# Side-chain substitutions at the interface between a minibinder and PrtN

The starting design is a 90-residue minibinder modelled against the pyocin activator protein PrtN, with its third and fourth helices lying across the target's N-terminal helix and the loop that follows. All structures and binding effects described here are computed predictions, not experimental findings.

Target sequence: MNTAFLLMAEFETSQIPLSDIAERYFKMSPGTAERKANEGKLGIPTYKLNDSQKSPRIVHVNDLAAYIDKQREQASKELERIQFKRK

Starting binder sequence: SLPRGLRLVARMAGDYRAGDEEGVERTFARILALVEPARRRDVEQGYAIFLKLFARANRDPTSENLAAARTAFDTLVADLDRIFEEQARQ

The two are predicted to dock like this:
Amino acid sequence: MNTAFLLMAEFETSQIPLSDIAERYFKMSPGTAERKANEGKLGIPTYKLNDSQKSPRIVHVNDLAAYIDKQREQASKELERIQFKRK
Amino acid sequence: SLPRGLRLVARMAGDYRAGDEEGVERTFARILALVEPARRRDVEQGYAIFLKLFARANRDPTSENLAAARTAFDTLVADLDRIFEEQARQ
């Protein structure tokens, strides 16, 4: 299943608030994630839909899917290393 | 000549742009018959996710809901293009 489809099934949007995914996918508080995104240090594109101070910071579903797929690939490689090391 | 599956995907995309919902449904049924059996469940699930978001956008046409339906449709088209390109190499 395409990761973007799974995310759209879960969030029912293509425009996911960073605050909703900061802890699960980035392992940081929403405040920390916002600060890193402002500094260009989150490692994934983010944007706001308008110039309102209240406007949430958004991650597009395709960018989050790519991030997740990269994490899954890295985990699969680590699992192979661990399994190769076991008796 | 372009494989039949790819021509049907292009037709379905045209049906969607024209707002022809019945056309999308009919064309998808023809597409699904050409998808190899091992991939049909995943393709059906992607179409079901699109239909759910499309129905939500029809009930509540906010810019967010319209964007979600469009993204799901574009994702379905991209997945189907990839599937038929792979099948054409076999």

On the binder's third helix, Gln45 meets target Met1, Ile49 covers target Phe5 and Ala9, and Leu53 lies against target Met8 and Glu12. Binder Lys52 and Arg56 form salt bridges with that glutamate. On the fourth helix, Glu64 and Ala68 meet target Thr13, Thr71 touches target Met8 and Ser14, Ala72 faces target Met8, Thr75 rests on target Phe5, and Asp79 hydrogen-bonds to target Asn2. Each variant introduces one substitution into the running best, initially the starting design.

## The polar rim: target Asn2, Glu12 and Thr13

The first variant changes binder Glu64 to Lys, reversing the charge of a residue that rests against target Thr13 and hydrogen-bonds to it. On the prediction, I would call this a loss for binding. The model cannot place the variant reliably, so its contacts are unknown. Lysine may simply suit this site poorly, and the substitution is not kept.

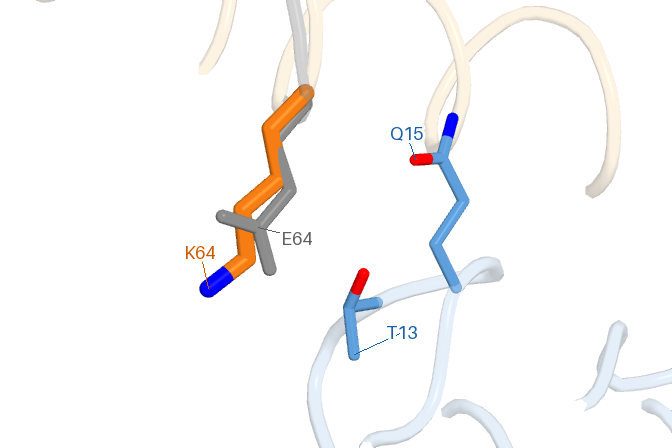
Binder Glu64 to Lys near target Thr13 and Gln15, with the old side chain in gray, the new one in orange and target residues in blue. Only one of the repeated predictions is pictured each time, with dashes for its possible hydrogen bonds; the description keeps to bonds found in a majority of the models.

At the other end of the fourth helix, binder Asp79 touches and hydrogen-bonds to target Asn2. The Asp79 to His variant is predicted to engage the target less strongly than the running best, and it has no dependable docked structure. A compact carboxylate is a good acceptor for an asparagine amide, and the bulkier imidazole may fail to reproduce that geometry. Asp79 stays.

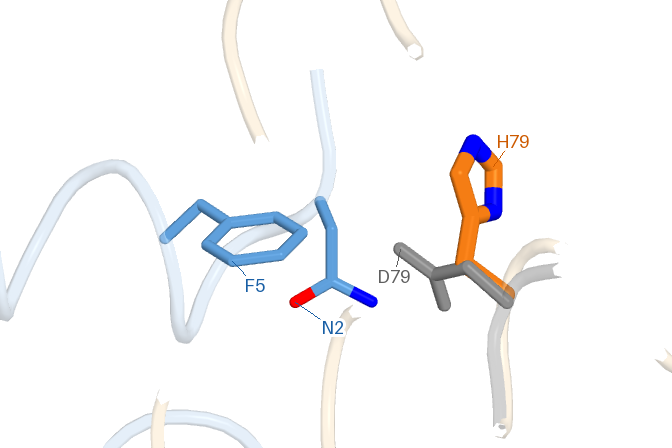
Binder Asp79 to His, with target Asn2 and Phe5.

Binder Arg56 to Lys alters one of the salt bridges to target Glu12. The resulting complex is predicted to be tighter than with the running best. Lysine keeps the salt bridge, so the contacts alone do not explain the gain, although its slimmer, flexible chain may fit more easily beside the glutamate. This variant becomes the running best.

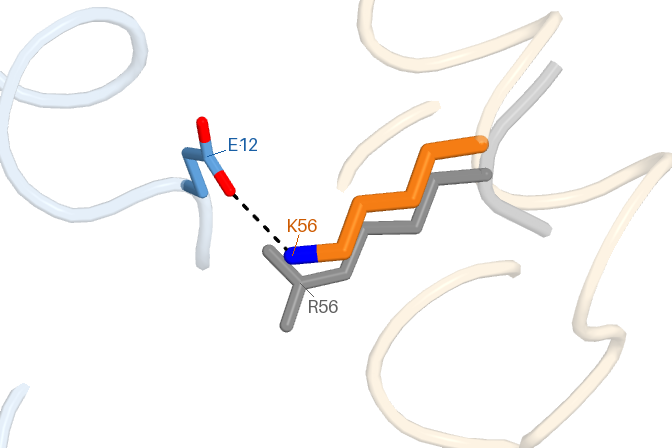
Binder Arg56 to Lys, with target Glu12.

The next substitution, binder Lys56 to His, replaces the new partner of target Glu12. I would call it a large predicted loss, and the model finds no convincing arrangement for the complex. Histidine is shorter than lysine or arginine and mostly uncharged at neutral pH, so it probably offers the glutamate neither the reach nor the charge. Lys56 is retained.

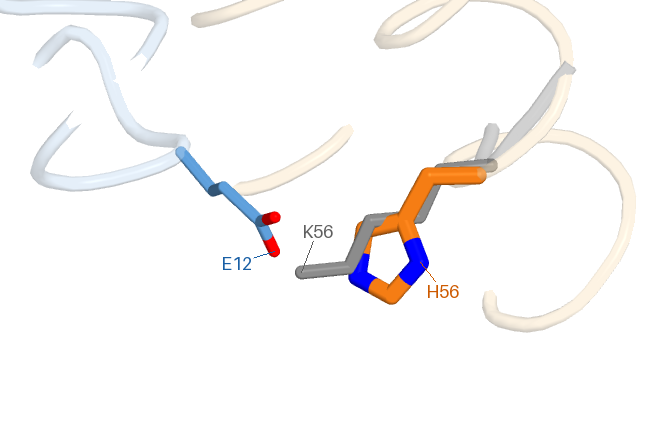
Binder Lys56 to His, superimposed on the earlier design's pose, with target Glu12.

## Around the target's first helix

Binder Ile49 lies against target Met1, Phe5 and Ala9 in the running best. The Ile49 to Val variant is predicted to engage the target far less strongly, and its position on the target is uncertain. Valine keeps the β-branch and lacks just one carbon, which suggests that this nonpolar patch requires a close fit. The isoleucine remains.

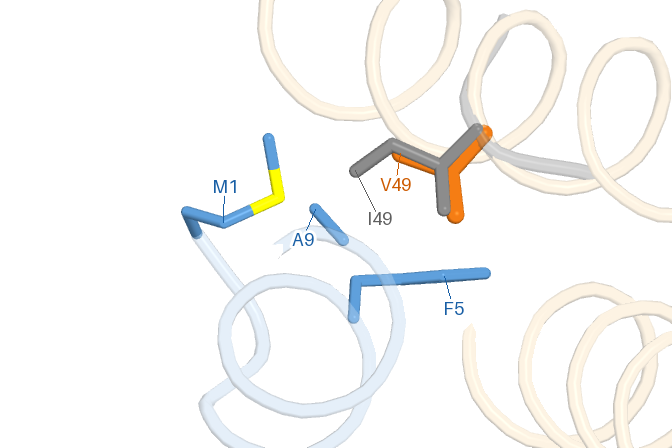
Binder Ile49 to Val, superimposed on the earlier design's pose, with target Met1, Phe5 and Ala9.

One helical turn away, binder Gly46 only grazes target Met1 and Phe5. With Gly46 to Ala, the predicted complex is much looser than with the running best, and no reliable binding mode emerges. Alanine ordinarily stabilizes a helix better than glycine, so the likelier explanation is steric: even a methyl group may intrude on space needed for close packing. Gly46 is kept.

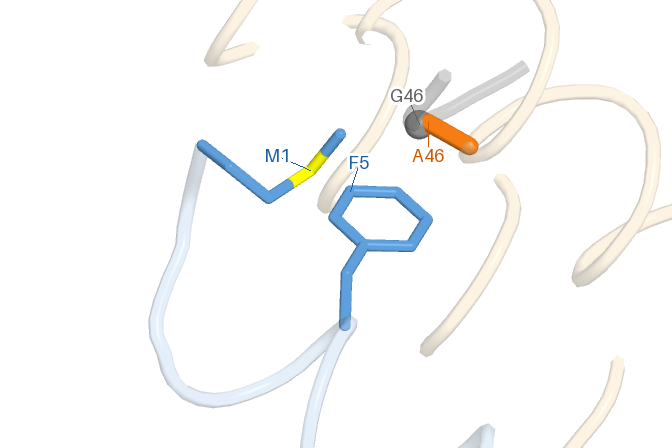
Binder Gly46 to Ala, with target Met1 and Phe5.

Binder Ala72 to Ser adds a hydroxyl to a small side chain in contact with target Met8. I would count this as a loss in predicted binding. Serine still touches Met8 but gains no hydrogen bond to the target. Burying a polar group against methionine probably costs hydration without compensation, and the running best keeps its alanine.

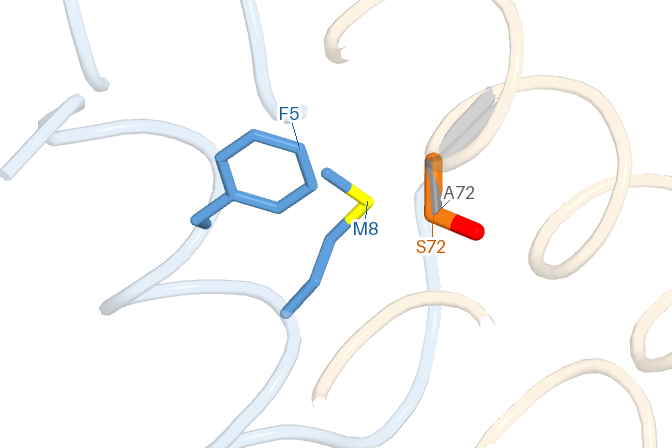
Binder Ala72 to Ser, with target Phe5 and Met8.

Binder Gly46 to Gln puts a long, polar side chain at the position that skims target Met1 and Phe5. This variant is expected to engage the target far less strongly than the running best, and the model cannot settle on a placement. Since alanine is also disfavored, the site appears to have no room for a side chain. The glycine again stays.

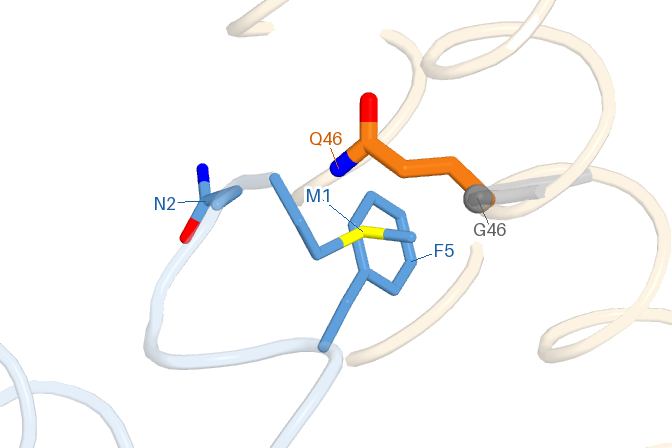
Binder Gly46 to Gln, superimposed on the earlier design's pose, with target Met1, Asn2 and Phe5.

Binder Ala67 to Gly removes a methyl group that lightly brushes target Ser14 and Gln15, just beyond the helix. The complex is predicted to be about as tight as with the running best. Glycine remains marginally in touch with Ser14, while binder Thr75 gains contact with target Asn2. The methyl seems to contribute little at this peripheral site, and the substitution is not carried forward.

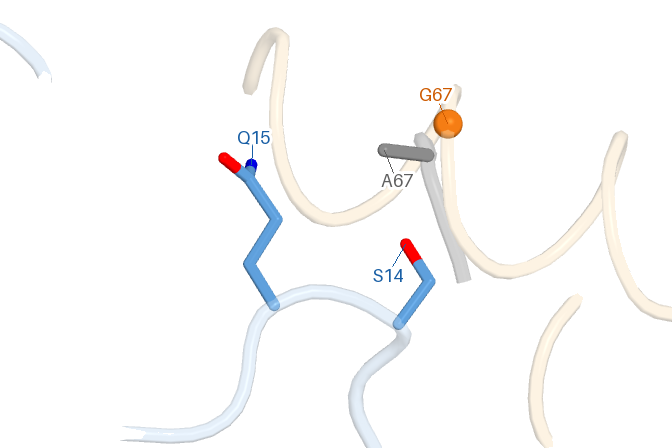
Binder Ala67 to Gly, with target Ser14 and Gln15.

Binder Leu76 rests against target Phe5, and the next variant changes Leu76 to Tyr. I would call this a large loss for predicted binding, with no trustworthy model of the complex. Aromatic rings can pair favorably, but the rigid phenol may be too large for the space beside Phe5. Leu76 is retained.

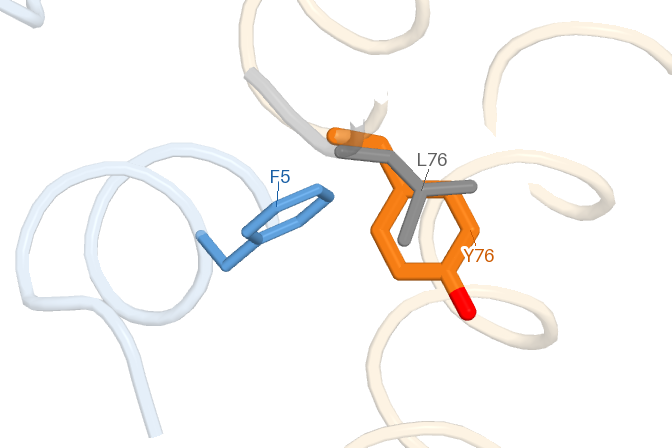
Binder Leu76 to Tyr, with target Phe5.

Binder Ile49 to Lys introduces a charge at the residue covering target Met1, Phe5 and Ala9. The variant is predicted to engage the target much less strongly than the running best and cannot be docked with confidence. Lysine would give up the shape of isoleucine and bring an ammonium group onto a nonpolar surface, both plausible penalties. It is discarded.

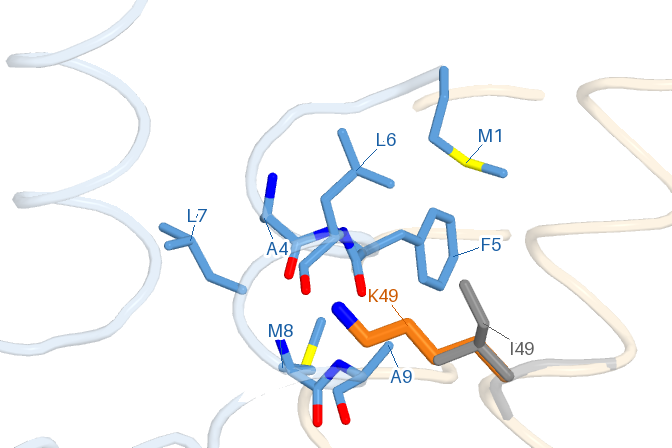
Binder Ile49 to Lys, superimposed on the earlier design's pose, with nearby target residues including Met1, Phe5, Met8 and Ala9.

## The loop at target Glu12 and Thr13

Binder Glu64 to Ile exchanges the hydrogen-bond partner of target Thr13 for a branched hydrocarbon. The modelled complex is far tighter than with the running best. Ile64 leaves Thr13 and settles against the target's Leu49, in a separate loop, while binder Lys56 gains a hydrogen bond to the backbone of target Glu12. Nonpolar contact with the leucine is probably worth more than the original hydrogen bond, and would also suit isoleucine better than the charged lysine tried earlier. This variant becomes the running best.

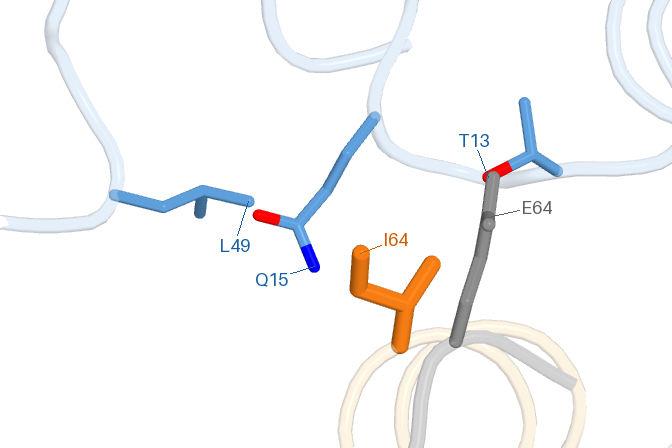
Binder Glu64 to Ile, with target Thr13, Gln15 and Leu49.

Binder Lys56 to Tyr replaces the residue now hydrogen-bonded to the backbone of target Glu12. I would call it a large predicted loss, and the variant's placement is unresolved. Tyrosine can donate a hydrogen bond, but like histidine it substitutes a rigid ring for a flexible cation. The site appears to prefer the latter, and Lys56 stays.

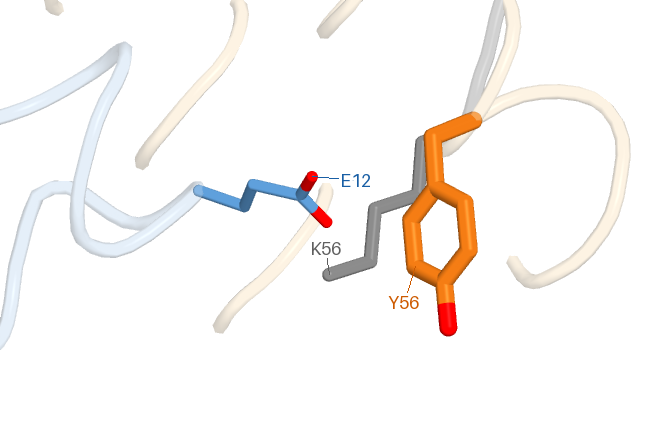
Binder Lys56 to Tyr, superimposed on the earlier design's pose, with target Glu12.

## The surface around target Met1 and Phe5

Binder Gln45 lies against target Met1. The Gln45 to Phe variant is predicted to engage the target more strongly than the running best. The ring keeps the Met1 contact and extends to target Phe5 and Leu6; binder Asp42 also gains contact with Met1, while binder Thr71 loses target Met8. The gain probably comes from covering more nonpolar surface than glutamine could. Phe45 joins Lys56 and Ile64 in the running best.

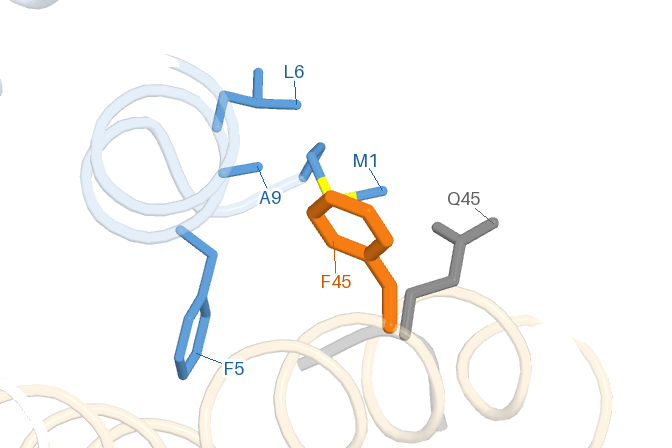
Binder Gln45 to Phe, with target Met1, Phe5, Leu6 and Ala9.

Binder Ile49, which now touches target Phe5, Met8 and Ala9, is next changed to its isomer, Leu. The complex is predicted to be much looser than with the running best. Leucine touches the same target residues, binder Thr71 regains target Met8, and binder Lys56 trades its backbone hydrogen bond for a salt bridge with target Glu12. These contacts do not readily explain so large a loss, but moving the branch point may spoil a precise fit. Ile49 is kept.

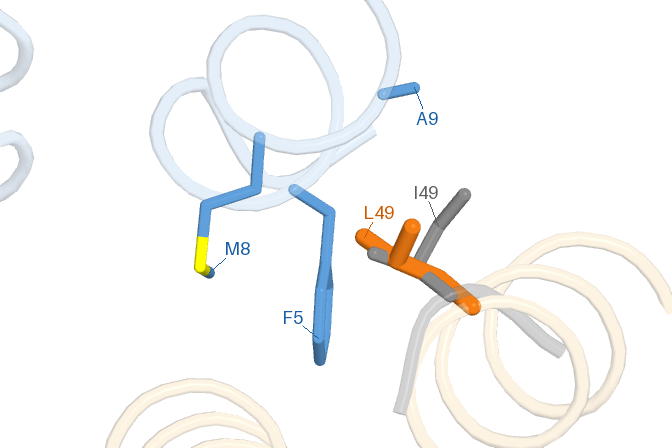
Binder Ile49 to Leu, with target Phe5, Met8 and Ala9.

Binder Ile49 to Tyr presents an aromatic ring to the same patch of target Phe5, Met8 and Ala9. I would call this another large loss in predicted binding, and the model gives no credible bound structure. With smaller, isomeric, charged and aromatic replacements all disfavored, the site seems to select the particular shape of isoleucine, which remains in place.

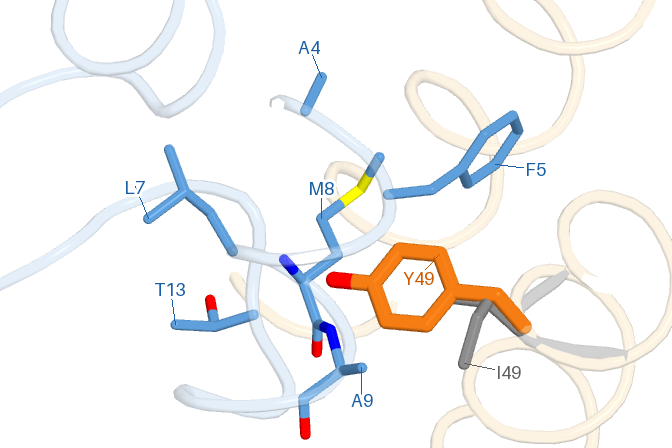
Binder Ile49 to Tyr, superimposed on the earlier design's pose, with nearby target residues including Phe5, Met8 and Ala9.

In the current running best, binder Leu76 makes only glancing contact with target Phe5. The Leu76 to Gly variant is predicted to engage the target about as strongly. Glycine is likewise at the margin of Phe5, suggesting that the leucine side chain adds little to the interface. The running best is unchanged.

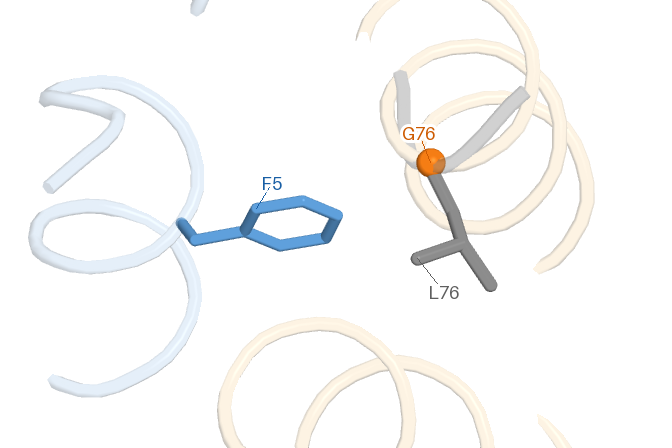
Binder Leu76 to Gly, with target Phe5.

Binder Asp42 to Pro changes a residue that touches target Met1 and hydrogen-bonds to its backbone. The predicted complex is far looser than with the running best. Proline loses the hydrogen bond and hardly reaches Met1, although binder Thr71 recovers contact with target Met8. The loss of this polar anchor is a likely cause, and proline may also distort the third helix. Asp42 stays.

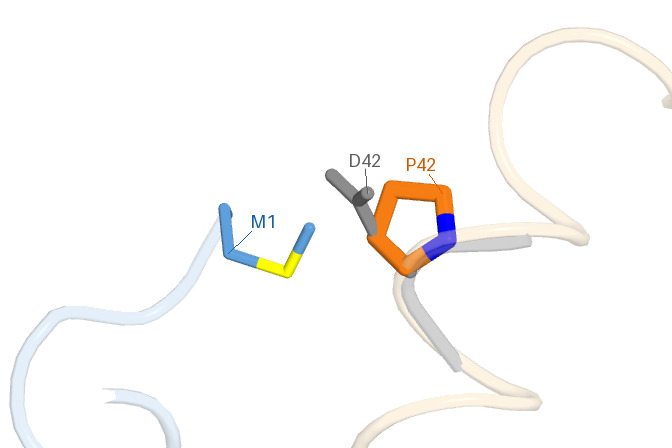
Binder Asp42 to Pro, with target Met1.

Binder Leu76 to Tyr is then revisited in the background containing Phe45 and Ile64, where the leucine only skirts target Phe5. I would again call it a large predicted loss. Here the tyrosine does lie against Phe5, but binder Ile64 loses contact with the target's Leu49. The bulky ring may displace the fourth helix, which would fit the tolerance of glycine at this position. The substitution is not adopted.

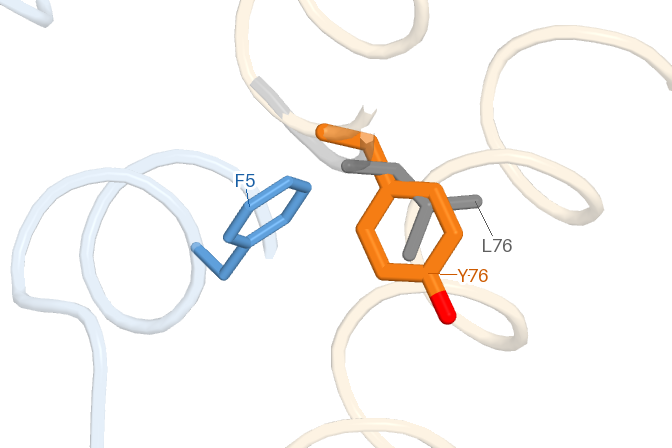
Binder Leu76 to Tyr in the later background, with target Phe5.

## The interface as a whole

The best design overall carries Gln45 to Phe, Arg56 to Lys and Glu64 to Ile. It is predicted to bind far more strongly than the starting design, and its interface is modelled with confidence.

Final binder sequence: SLPRGLRLVARMAGDYRAGDEEGVERTFARILALVEPARRRDVEFGYAIFLKLFAKANRDPTSINLAAARTAFDTLVADLDRIFEEQARQ

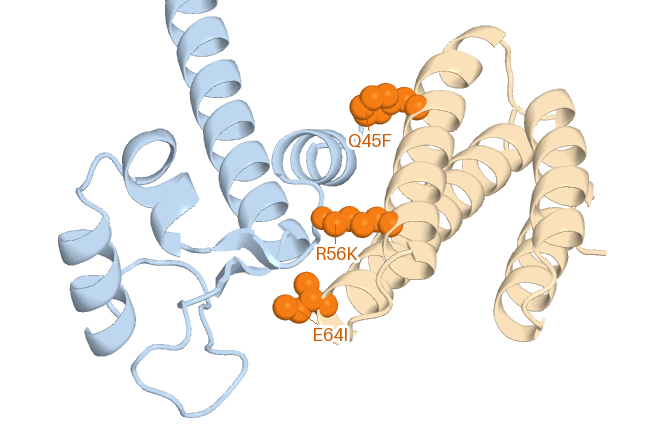
The final complex, with the target in pale blue, the binder in pale orange and the side chains that differ from the start as orange spheres.

The predictions favor closely fitted nonpolar coverage of the target's first helix. Binder Phe45 spans target Met1, Phe5 and Leu6, binder Ile49 fits against target Phe5, Met8 and Ala9, and a small nonpolar residue at binder position 72 suits target Met8. Binder Ile64 adds a separate hydrophobic contact with the target's Leu49. Binder Lys52, Leu53, Ala68, Thr71 and Thr75 complete the surface, but their preferences are untested.

At the rim, the predictions favor aspartates at binder positions 42 and 79, hydrogen-bonding to the backbone of target Met1 and to target Asn2, and a flexible cation at position 56, preferably lysine, facing target Glu12. Binder positions 67 and 76 tolerate glycine without predicted benefit. The changes to avoid in the binder are a side chain at 46, departures from isoleucine at 49, rings at 56, proline at 42, lysine at 64, serine at 72, tyrosine at 76 and histidine at 79.